# Reshaping a minibinder against a cytochrome c domain

The target is a cytochrome c domain-containing protein from Betaproteobacteria: MRIPILLAAALSVGAAHAADPVVGRTKANAACAVCHGPNGMSMVPNAPHLAGQPTIYLVEQLKNYRSGKRPHEVMGVIAKPLTDTEIEDLAAWYSSLQISVQVP

The starting design is a helical minibinder of 85 residues: DEEEMDRFFDALEEIVRGMSPETRRLARELRRRLREAHEAAKTEEEKRRVRTIFETSRRQAPYYLEAGEEEFRQFLRAAINLLAQ

Modelled complex:
């Protein structure tokens, strides 16, 4: 086994994306807040709150909007240019927001 | 269409006339960027994206205007950034 192969394996370790909620917040404010609010609490009647939604759910739905598996007139357009990295960062941001519920 | 965009922005720029210089600047910037994107769109996908951003902005502007000038500026910035993508 040659030294070049070990160097290539070391380089591949840096390819994994660790979701970053700070980067996600910046992207959300730029691309998502117009409908979902700056804190994931929508102020418009036809966009749901995103704050506190589970990470896996957010990732799956954004990918489904992007591919057309989940059709939507607006979200299909918004999700289309999103990269996997951006989707993961957005999901990390929104899922990090803490919400509280008052039980009646 | 272009006439509908002009009507919306004519009204919006009148509404923001009494607001801060930054808010007026952002409203003019959004108008400029939407017109540029409209003129540059070639494919049906590009045209659909521009139309979606415009229609969404037009429908949501009243809610952000009611929320306050800072929220409205955040709305304007978000719409401008959508066009940059």
């Amino acid at each position: 086994m040659r030294i070049p192969i070990l160097l290539a394996a070391a380089l591949s370790v840096g390819a994994a994306h660790a979701a970053d909620p700070v980067v996600g917040r910046t992207k959300a404010n730029a691309a998502c807040a117009v409908c979902h609010g700056p804190n994931g609490m929508s102020m418009v009647p036809n966009a749901p709150h995103l704050a506190g939604q589970p990470t896996i759910y957010l990732v799956e739905q954004l990918k489904n909007y992007r591919s057309g598996k989940r059709p939507h007139e607006v979200m299909g357009v918004i999700a289309k240019p999103l990269t996997d990295t951006e989707i993961e960062d957005l999901a990390a941001w929104y899922s990090s927001l803490q919400i509280s519920v008052q039980v009646p | 269409d272009e006439e509908e965009m002009d009507r919306f922005f004519d009204a919006l720029e009148e509404i923001v006339r009494g607001m801060s210089p930054e808010t007026r600047r952002l409203a003019r910037e959004l108008r400029r960027r939407l017109r540029e994107a409209h003129e540059a769109a070639k494919t049906e996908e590009e045209k659909r994206r521009v139309r979606t951003i415009f229609e969404t902005s037009r429908r949501q502007a009243p809610y952000y205007l009611e929320a306050g000038e800072e929220e409205f500026r955040q709305f304007l910035r978000a719409a401008i950034n959508l066009l940059a993508q």

The site on the target is largely nonpolar. One helical stretch supplies K27, N29, A30, A31, A33, V34 and C35, and another supplies V74, V77 and I78. Target loops add P38, M43, V44, P45, N46, E73 and P81.

All structures and effects on binding described here are computed, and none has been tested experimentally. Each mutant is built on the best design so far and compared with it, beginning with the starting design, which has no reliable placement on the target. From here on, residues belong to the binder unless identified as the target's.

## E71R/F75M

Introducing E71R/F75M is predicted to lower binding. Both positions lie in helix 4, where one substitution reverses a charge and the other trades an aromatic ring for a flexible thioether. Neither design docks convincingly, so contacts cannot explain the loss, and the starting design stays.

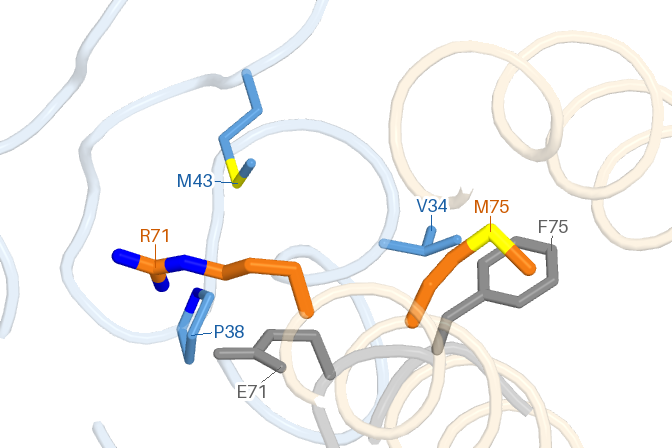
E71R/F75M with target V34, P38 and M43, showing old side chains in gray, new ones in orange and target residues in blue. These views use one predicted model apiece and draw its polar contacts as dashes; the text goes by what most predictions agree on, which may be fewer bonds.

## A67V

The modeled effect of A67V on binding, judged against the starting design, is a reduction. Valine adds bulk to helix 3 and is a poorer helix former than alanine. Either could matter, though the binding mode is still undefined. Alanine is retained.

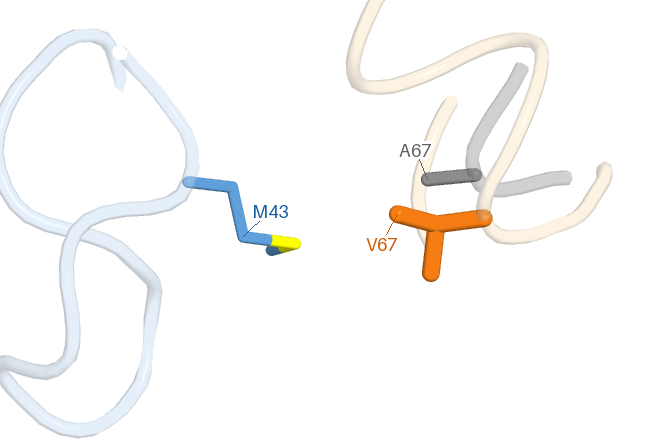
A67V with target M43.

## A67D/E71D/Q74Y/L82A

The computed effect of A67D/E71D/Q74Y/L82A on binding is negative. Helices 3 and 4 each receive an aspartate, which helices generally disfavor, and helix 4 also gains a ring and loses a leucine. There is no trustworthy interface from which to apportion blame, and the set is dropped.

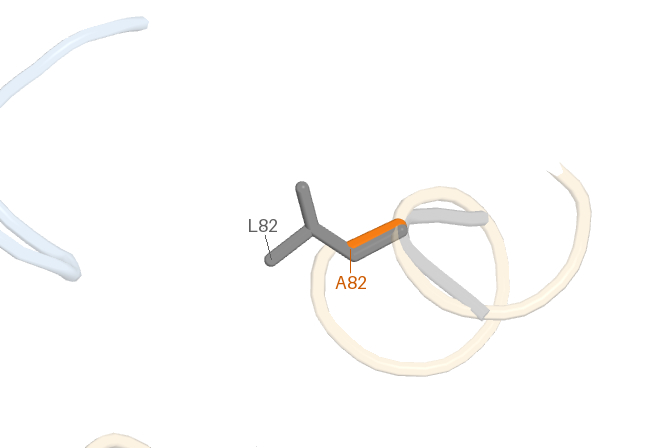
L82A, with the old binder laid onto the new pose and no target residue near enough to draw.

## Q60A/Y63V

With Q60A/Y63V in place, binding is predicted to be weaker than for the starting design. Both substitutions shorten side chains about a turn apart on helix 3. That may remove useful packing surface, but the placement is too uncertain to tell. Neither is kept.

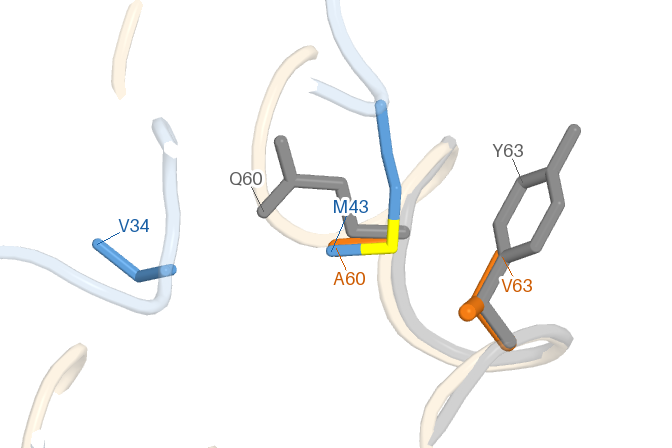
Q60A/Y63V with target V34 and M43, the old binder laid onto the new pose.

## Q85F

Introducing Q85F is expected to leave binding about where it is. An aromatic ring replaces the polar amide at the binder's C-terminus, just beyond helix 4, without settling the binder onto the target. The starting design remains the reference.

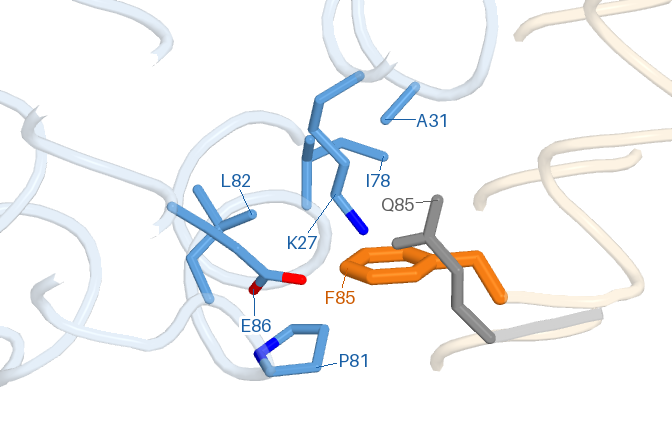
Q85F with target residues including K27, A31, I78 and P81.

## S57L

The predicted effect of S57L on binding, judged against the starting design, is an improvement. The binder now takes a defined position, with L57 on helix 3 just brushing target V34. Leucine suits a valine neighbor better than a hydroxyl does, but so light a contact may not be the whole explanation; it could also steady the helix.

S57L is carried forward, and the interface can now be read. On helix 3, R49 and T52 lie against target V77, while Y64 hydrogen-bonds to the backbone of target V34. On helix 4, F75 meets that same valine, and N81 and L82 engage target A30.

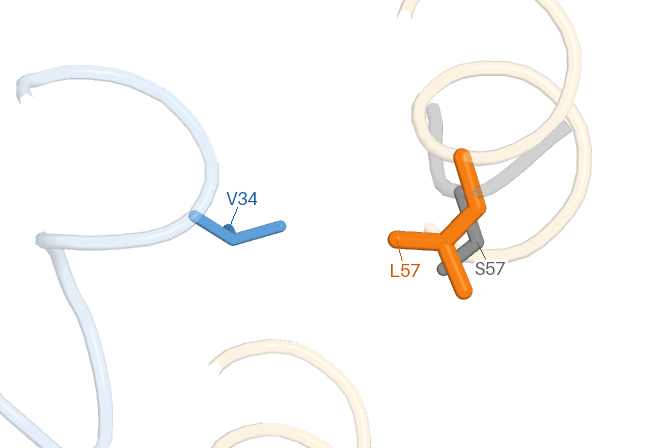
S57L with target V34.

## R49A

The modeled effect of R49A on binding is strongly negative. R49 on helix 3 rests against target V77, and cutting it back to a methyl group leaves the binder without a dependable placement. Arginine's long aliphatic stem can cover a valine while its charged tip stays free for polar interactions, so the loss plausibly reflects reach, polarity or both. R49 stays.

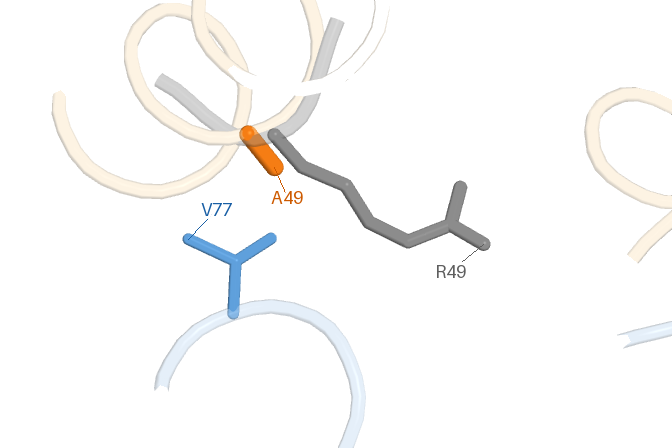
R49A with target V77.

## T52I/T56Y/Y64W/N81Q

With T52I/T56Y/Y64W/N81Q in place, predicted binding is far weaker than for the best design so far. Beforehand, T52 sits against target V74 and V77, T56 grazes target C35 and V74, and N81 meets target A30. Y64 combines its hydrogen bond with packing against target M43 and V44.

Every replacement is larger, and tryptophan also lacks the tyrosine hydroxyl. Crowding or a lost hydrogen bond could explain why the docking becomes uncertain, but no single substitution can be blamed. The mutant is discarded.

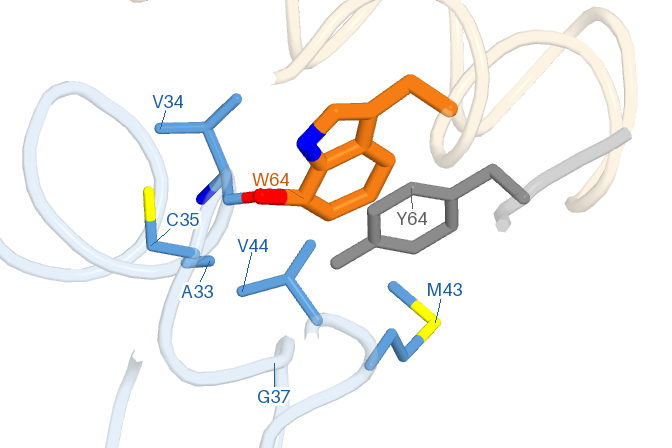
Y64W with target residues including V34, M43 and V44.

## R49Q/A67I/F75Y/L82I

Introducing R49Q/A67I/F75Y/L82I is predicted to lower binding sharply. The mutant, which has no clear binding mode, shortens the side chain on target V77, enlarges the alanine beside target M43 and adds a hydroxyl to the ring on target V34.

It also alters L82, whose side chain nestles against target A31 and I78 while its backbone hydrogen-bonds to that of target A30. Isoleucine branches nearer the main chain and might hinder this close approach, although the other substitutions could equally account for the loss. None is carried forward.

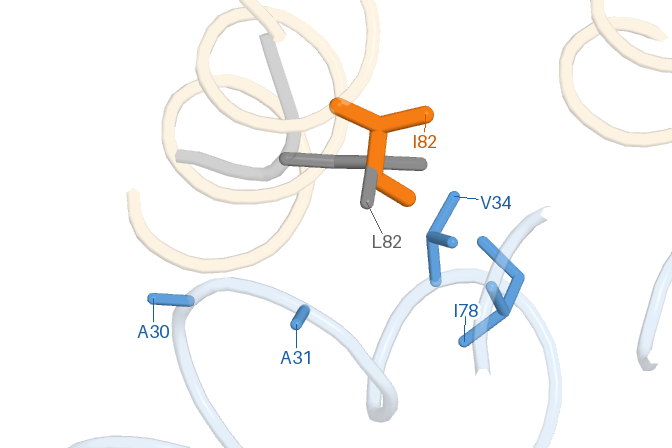
L82I with target A30, A31, V34 and I78.

## Q60M/A78G

The computed effect of Q60M/A78G on binding, judged against the best design so far, is an improvement. Q60 on helix 3 already lies against target C35 and V44. Methionine keeps both and adds target V34, offering a nonpolar chain to a nonpolar patch.

On helix 4, A78 packs against target A33 and V34, whereas glycine only skims target A30 and V34. Meanwhile, Q85 picks up a contact with target A31, so removing the methyl may let helix 4 settle differently. The credit belongs to the pair, and both join S57L.

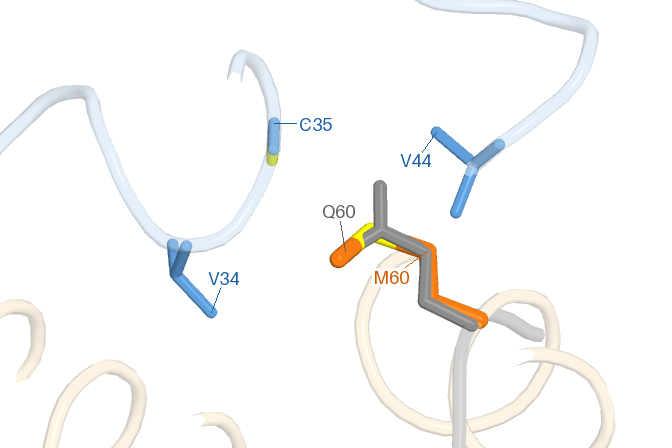
Q60M with target V34, C35 and V44.

## T56V/L82F

The predicted effect of T56V/L82F on binding is markedly negative. Valine is nearly the size of threonine but removes the hydroxyl near target C35 and V74. Phenylalanine puts a rigid ring where L82 fits against target A31 and I78, next to the backbone hydrogen bond. Poor accommodation of that ring could explain the loss of a defined complex, though it is not tested alone. Both are rejected.

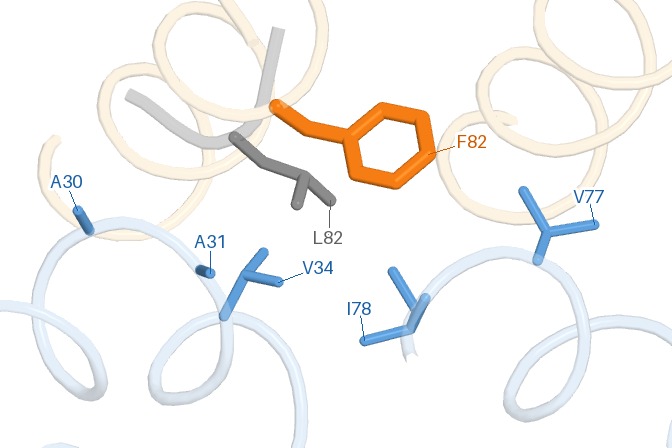
L82F with target residues including A30, A31 and I78.

## E55R/T56S

With E55R/T56S in place, modeled binding is stronger than for the best design so far. The contacts do little to explain it. Position 55 on helix 3 has no persistent target partner as either glutamate or arginine, and S56 keeps a glancing contact with target V74 while giving up the one with target C35. The charge reversal or the removal of a branched side chain might help indirectly. Both substitutions are kept.

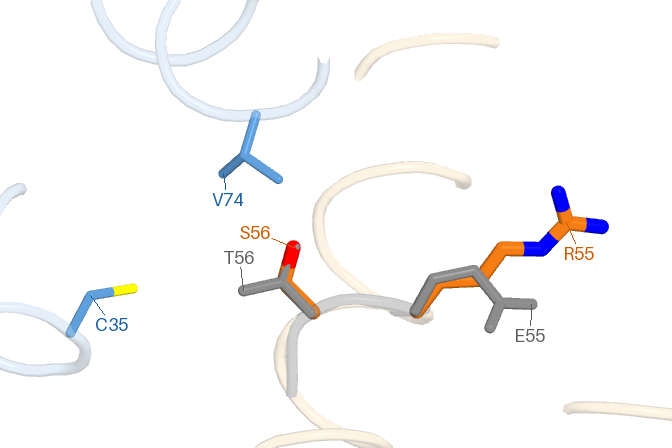
E55R/T56S with target C35 and V74.

## A67R

Introducing A67R is expected to lower binding greatly. A67 makes only slight contact with target M43, yet with arginine there the binder can no longer be placed reliably. Together with the earlier loss from valine alone, this suggests that the position favors a small side chain: a light contact need not mean spare room. A67 stays.

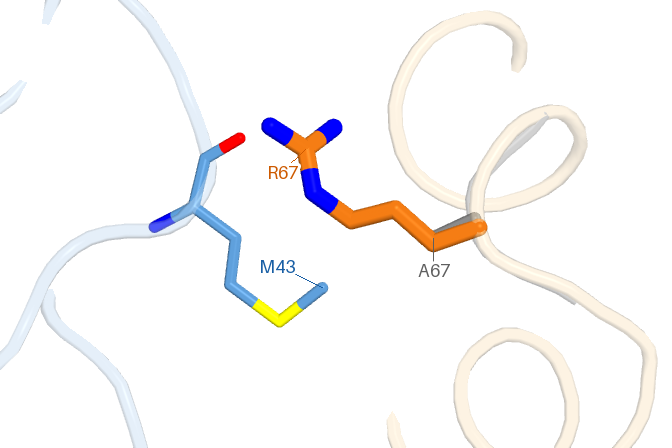
A67R with target M43, the mutant laid onto the earlier design's pose.

## R49M/S56G

The predicted effect of R49M/S56G on binding, judged against the best design so far, is a large reduction. Methionine could in principle cover target V77, but it lacks arginine's charge and hydrogen-bond donors. Glycine removes the side chain near target V74 and may loosen helix 3. Either could underlie the now uncertain docking, and the pair is dropped.

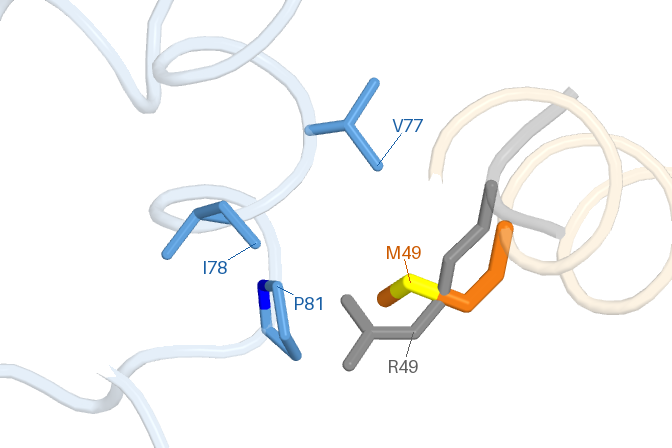
R49M with target V77, I78 and P81.

## Y64R/E71R/N81G/L82I

The computed effect of Y64R/E71R/N81G/L82I on binding is strongly negative. Y64 and E71 both lie against target M43, so the mutant brings two positive charges to a nonpolar side chain and removes the tyrosine that bonds to the backbone of target V34. Farther along helix 4, it changes N81 and L82, which engage target A30. With both regions disturbed, no convincing complex remains and the causes cannot be separated. The mutant is set aside.

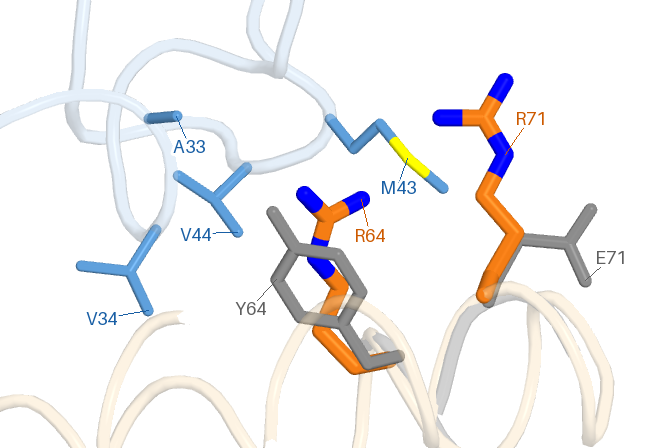
Y64R/E71R with target A33, V34, M43 and V44, the mutant laid onto the earlier design's pose.

## R49A/Y63H

With R49A/Y63H in place, binding is predicted to be much weaker than for the best design so far. Here the binder stays docked, and A49 still touches target V77. Y63 spans target V44 and P45, but the smaller, more polar histidine reaches only the proline. Q85 also loses its contact with target A31.

Since R49A is damaging alone in an earlier background, the histidine's share is unclear. A contact that survives truncation may be worth less than before. Neither substitution is kept.

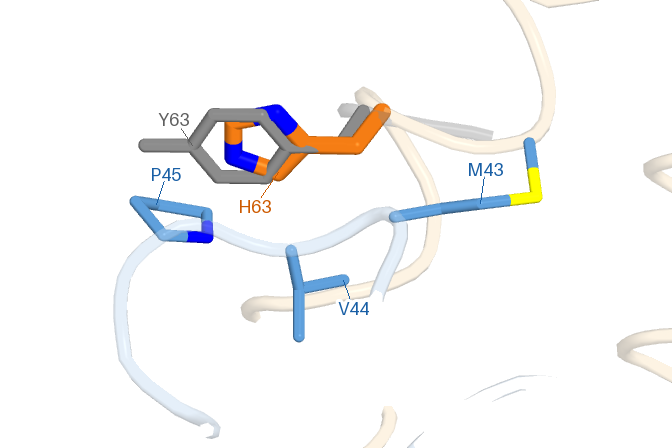
Y63H with target M43, V44 and P45.

## R59M/G78Y/N81L/L82I

Introducing R59M/G78Y/N81L/L82I is predicted to lower binding severely. R59 only grazes target N46, while the other positions line helix 4 where it passes target A30. Tyrosine in place of glycine adds considerable bulk near target A30 and V34 and could hold the helices apart. That would fit the loss of a settled placement, but the accompanying substitutions leave the cause open. The set is discarded.

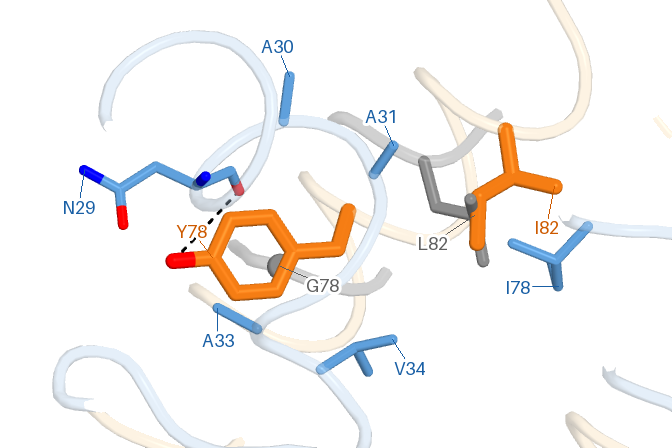
G78Y and L82I with target residues including A30, A31, V34 and I78.

## R59T/M60I/E71Q/F75Y

The modeled effect of R59T/M60I/E71Q/F75Y on binding, judged against the best design so far, is an improvement. Each position keeps its partners: T59 brushes target N46, I60 covers target V34, C35 and V44, Q71 lies against target M43, and Y75 rests on target V34. Elsewhere, T52 gains contact with target E73.

Isoleucine may fit the nonpolar patch with less flexibility to lose than methionine, and a neutral amide may suit target M43 better than a charge, but neither idea is tested separately. F75Y also occurs in an earlier losing mutant, a reminder that a group's outcome does not judge each member. All four are kept.

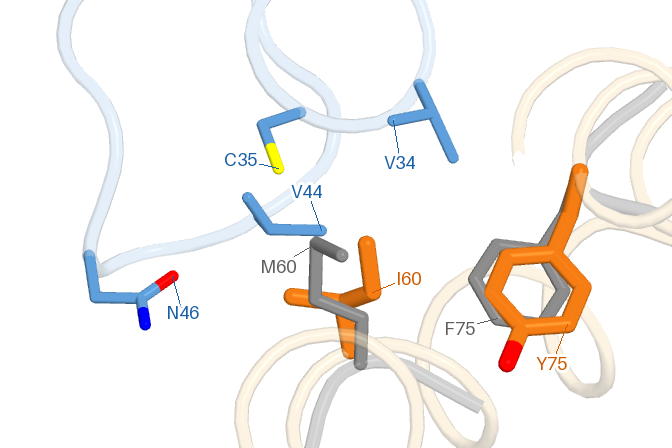
M60I and F75Y with target V34, C35, V44 and N46.

## The resulting design

The best design overall carries E55R/T56S/S57L/R59T/Q60I/E71Q/F75Y/A78G. It has a well-defined modeled interface and is predicted to bind far better than the starting design.

Its sequence is: DEEEMDRFFDALEEIVRGMSPETRRLARELRRRLREAHEAAKTEEEKRRVRTIFRSLRTIAPYYLEAGEEQFRQYLRGAINLLAQ

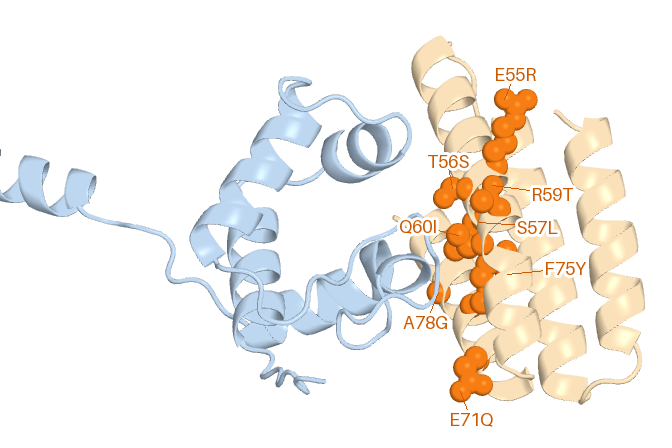
The final complex, with the target in pale blue, the binder in pale orange and side chains that differ from the start as orange spheres.

## What this target wants from a binder

The predictions favor nonpolar packing around target V34, supplied by helices 3 and 4. Leucine at 57 is the only gain traced to a single substitution. It is accompanied by isoleucine or methionine at 60 and an aromatic ring at 75. Tyrosines at 63 and 64 cover the target's M43 to P45 loop, with glutamine at 71 alongside.

Hydrogen bonds flank this packing, mostly to the target's main chain. In the final model, R49 bonds to the backbone of target V77, Y64 to that of target V34, and the L82 backbone to that of target A30, while Q85 bonds to target K27. Arginine is favored at 49, with T52 and a small serine at 56 covering target V74. At the other end, N81, L82 and glycine at 78 suit the close approach to the target's alanine-rich helix.

The clearest things to avoid are truncating R49 and enlarging A67, each of which lowers predicted binding on its own. Replacing Y63, Y64, N81 or L82, putting arginine at 71, or placing a large ring at 56 or 78 also accompanies a loss whenever it is tried. Those substitutions occur only in combinations, so the case against each is less certain.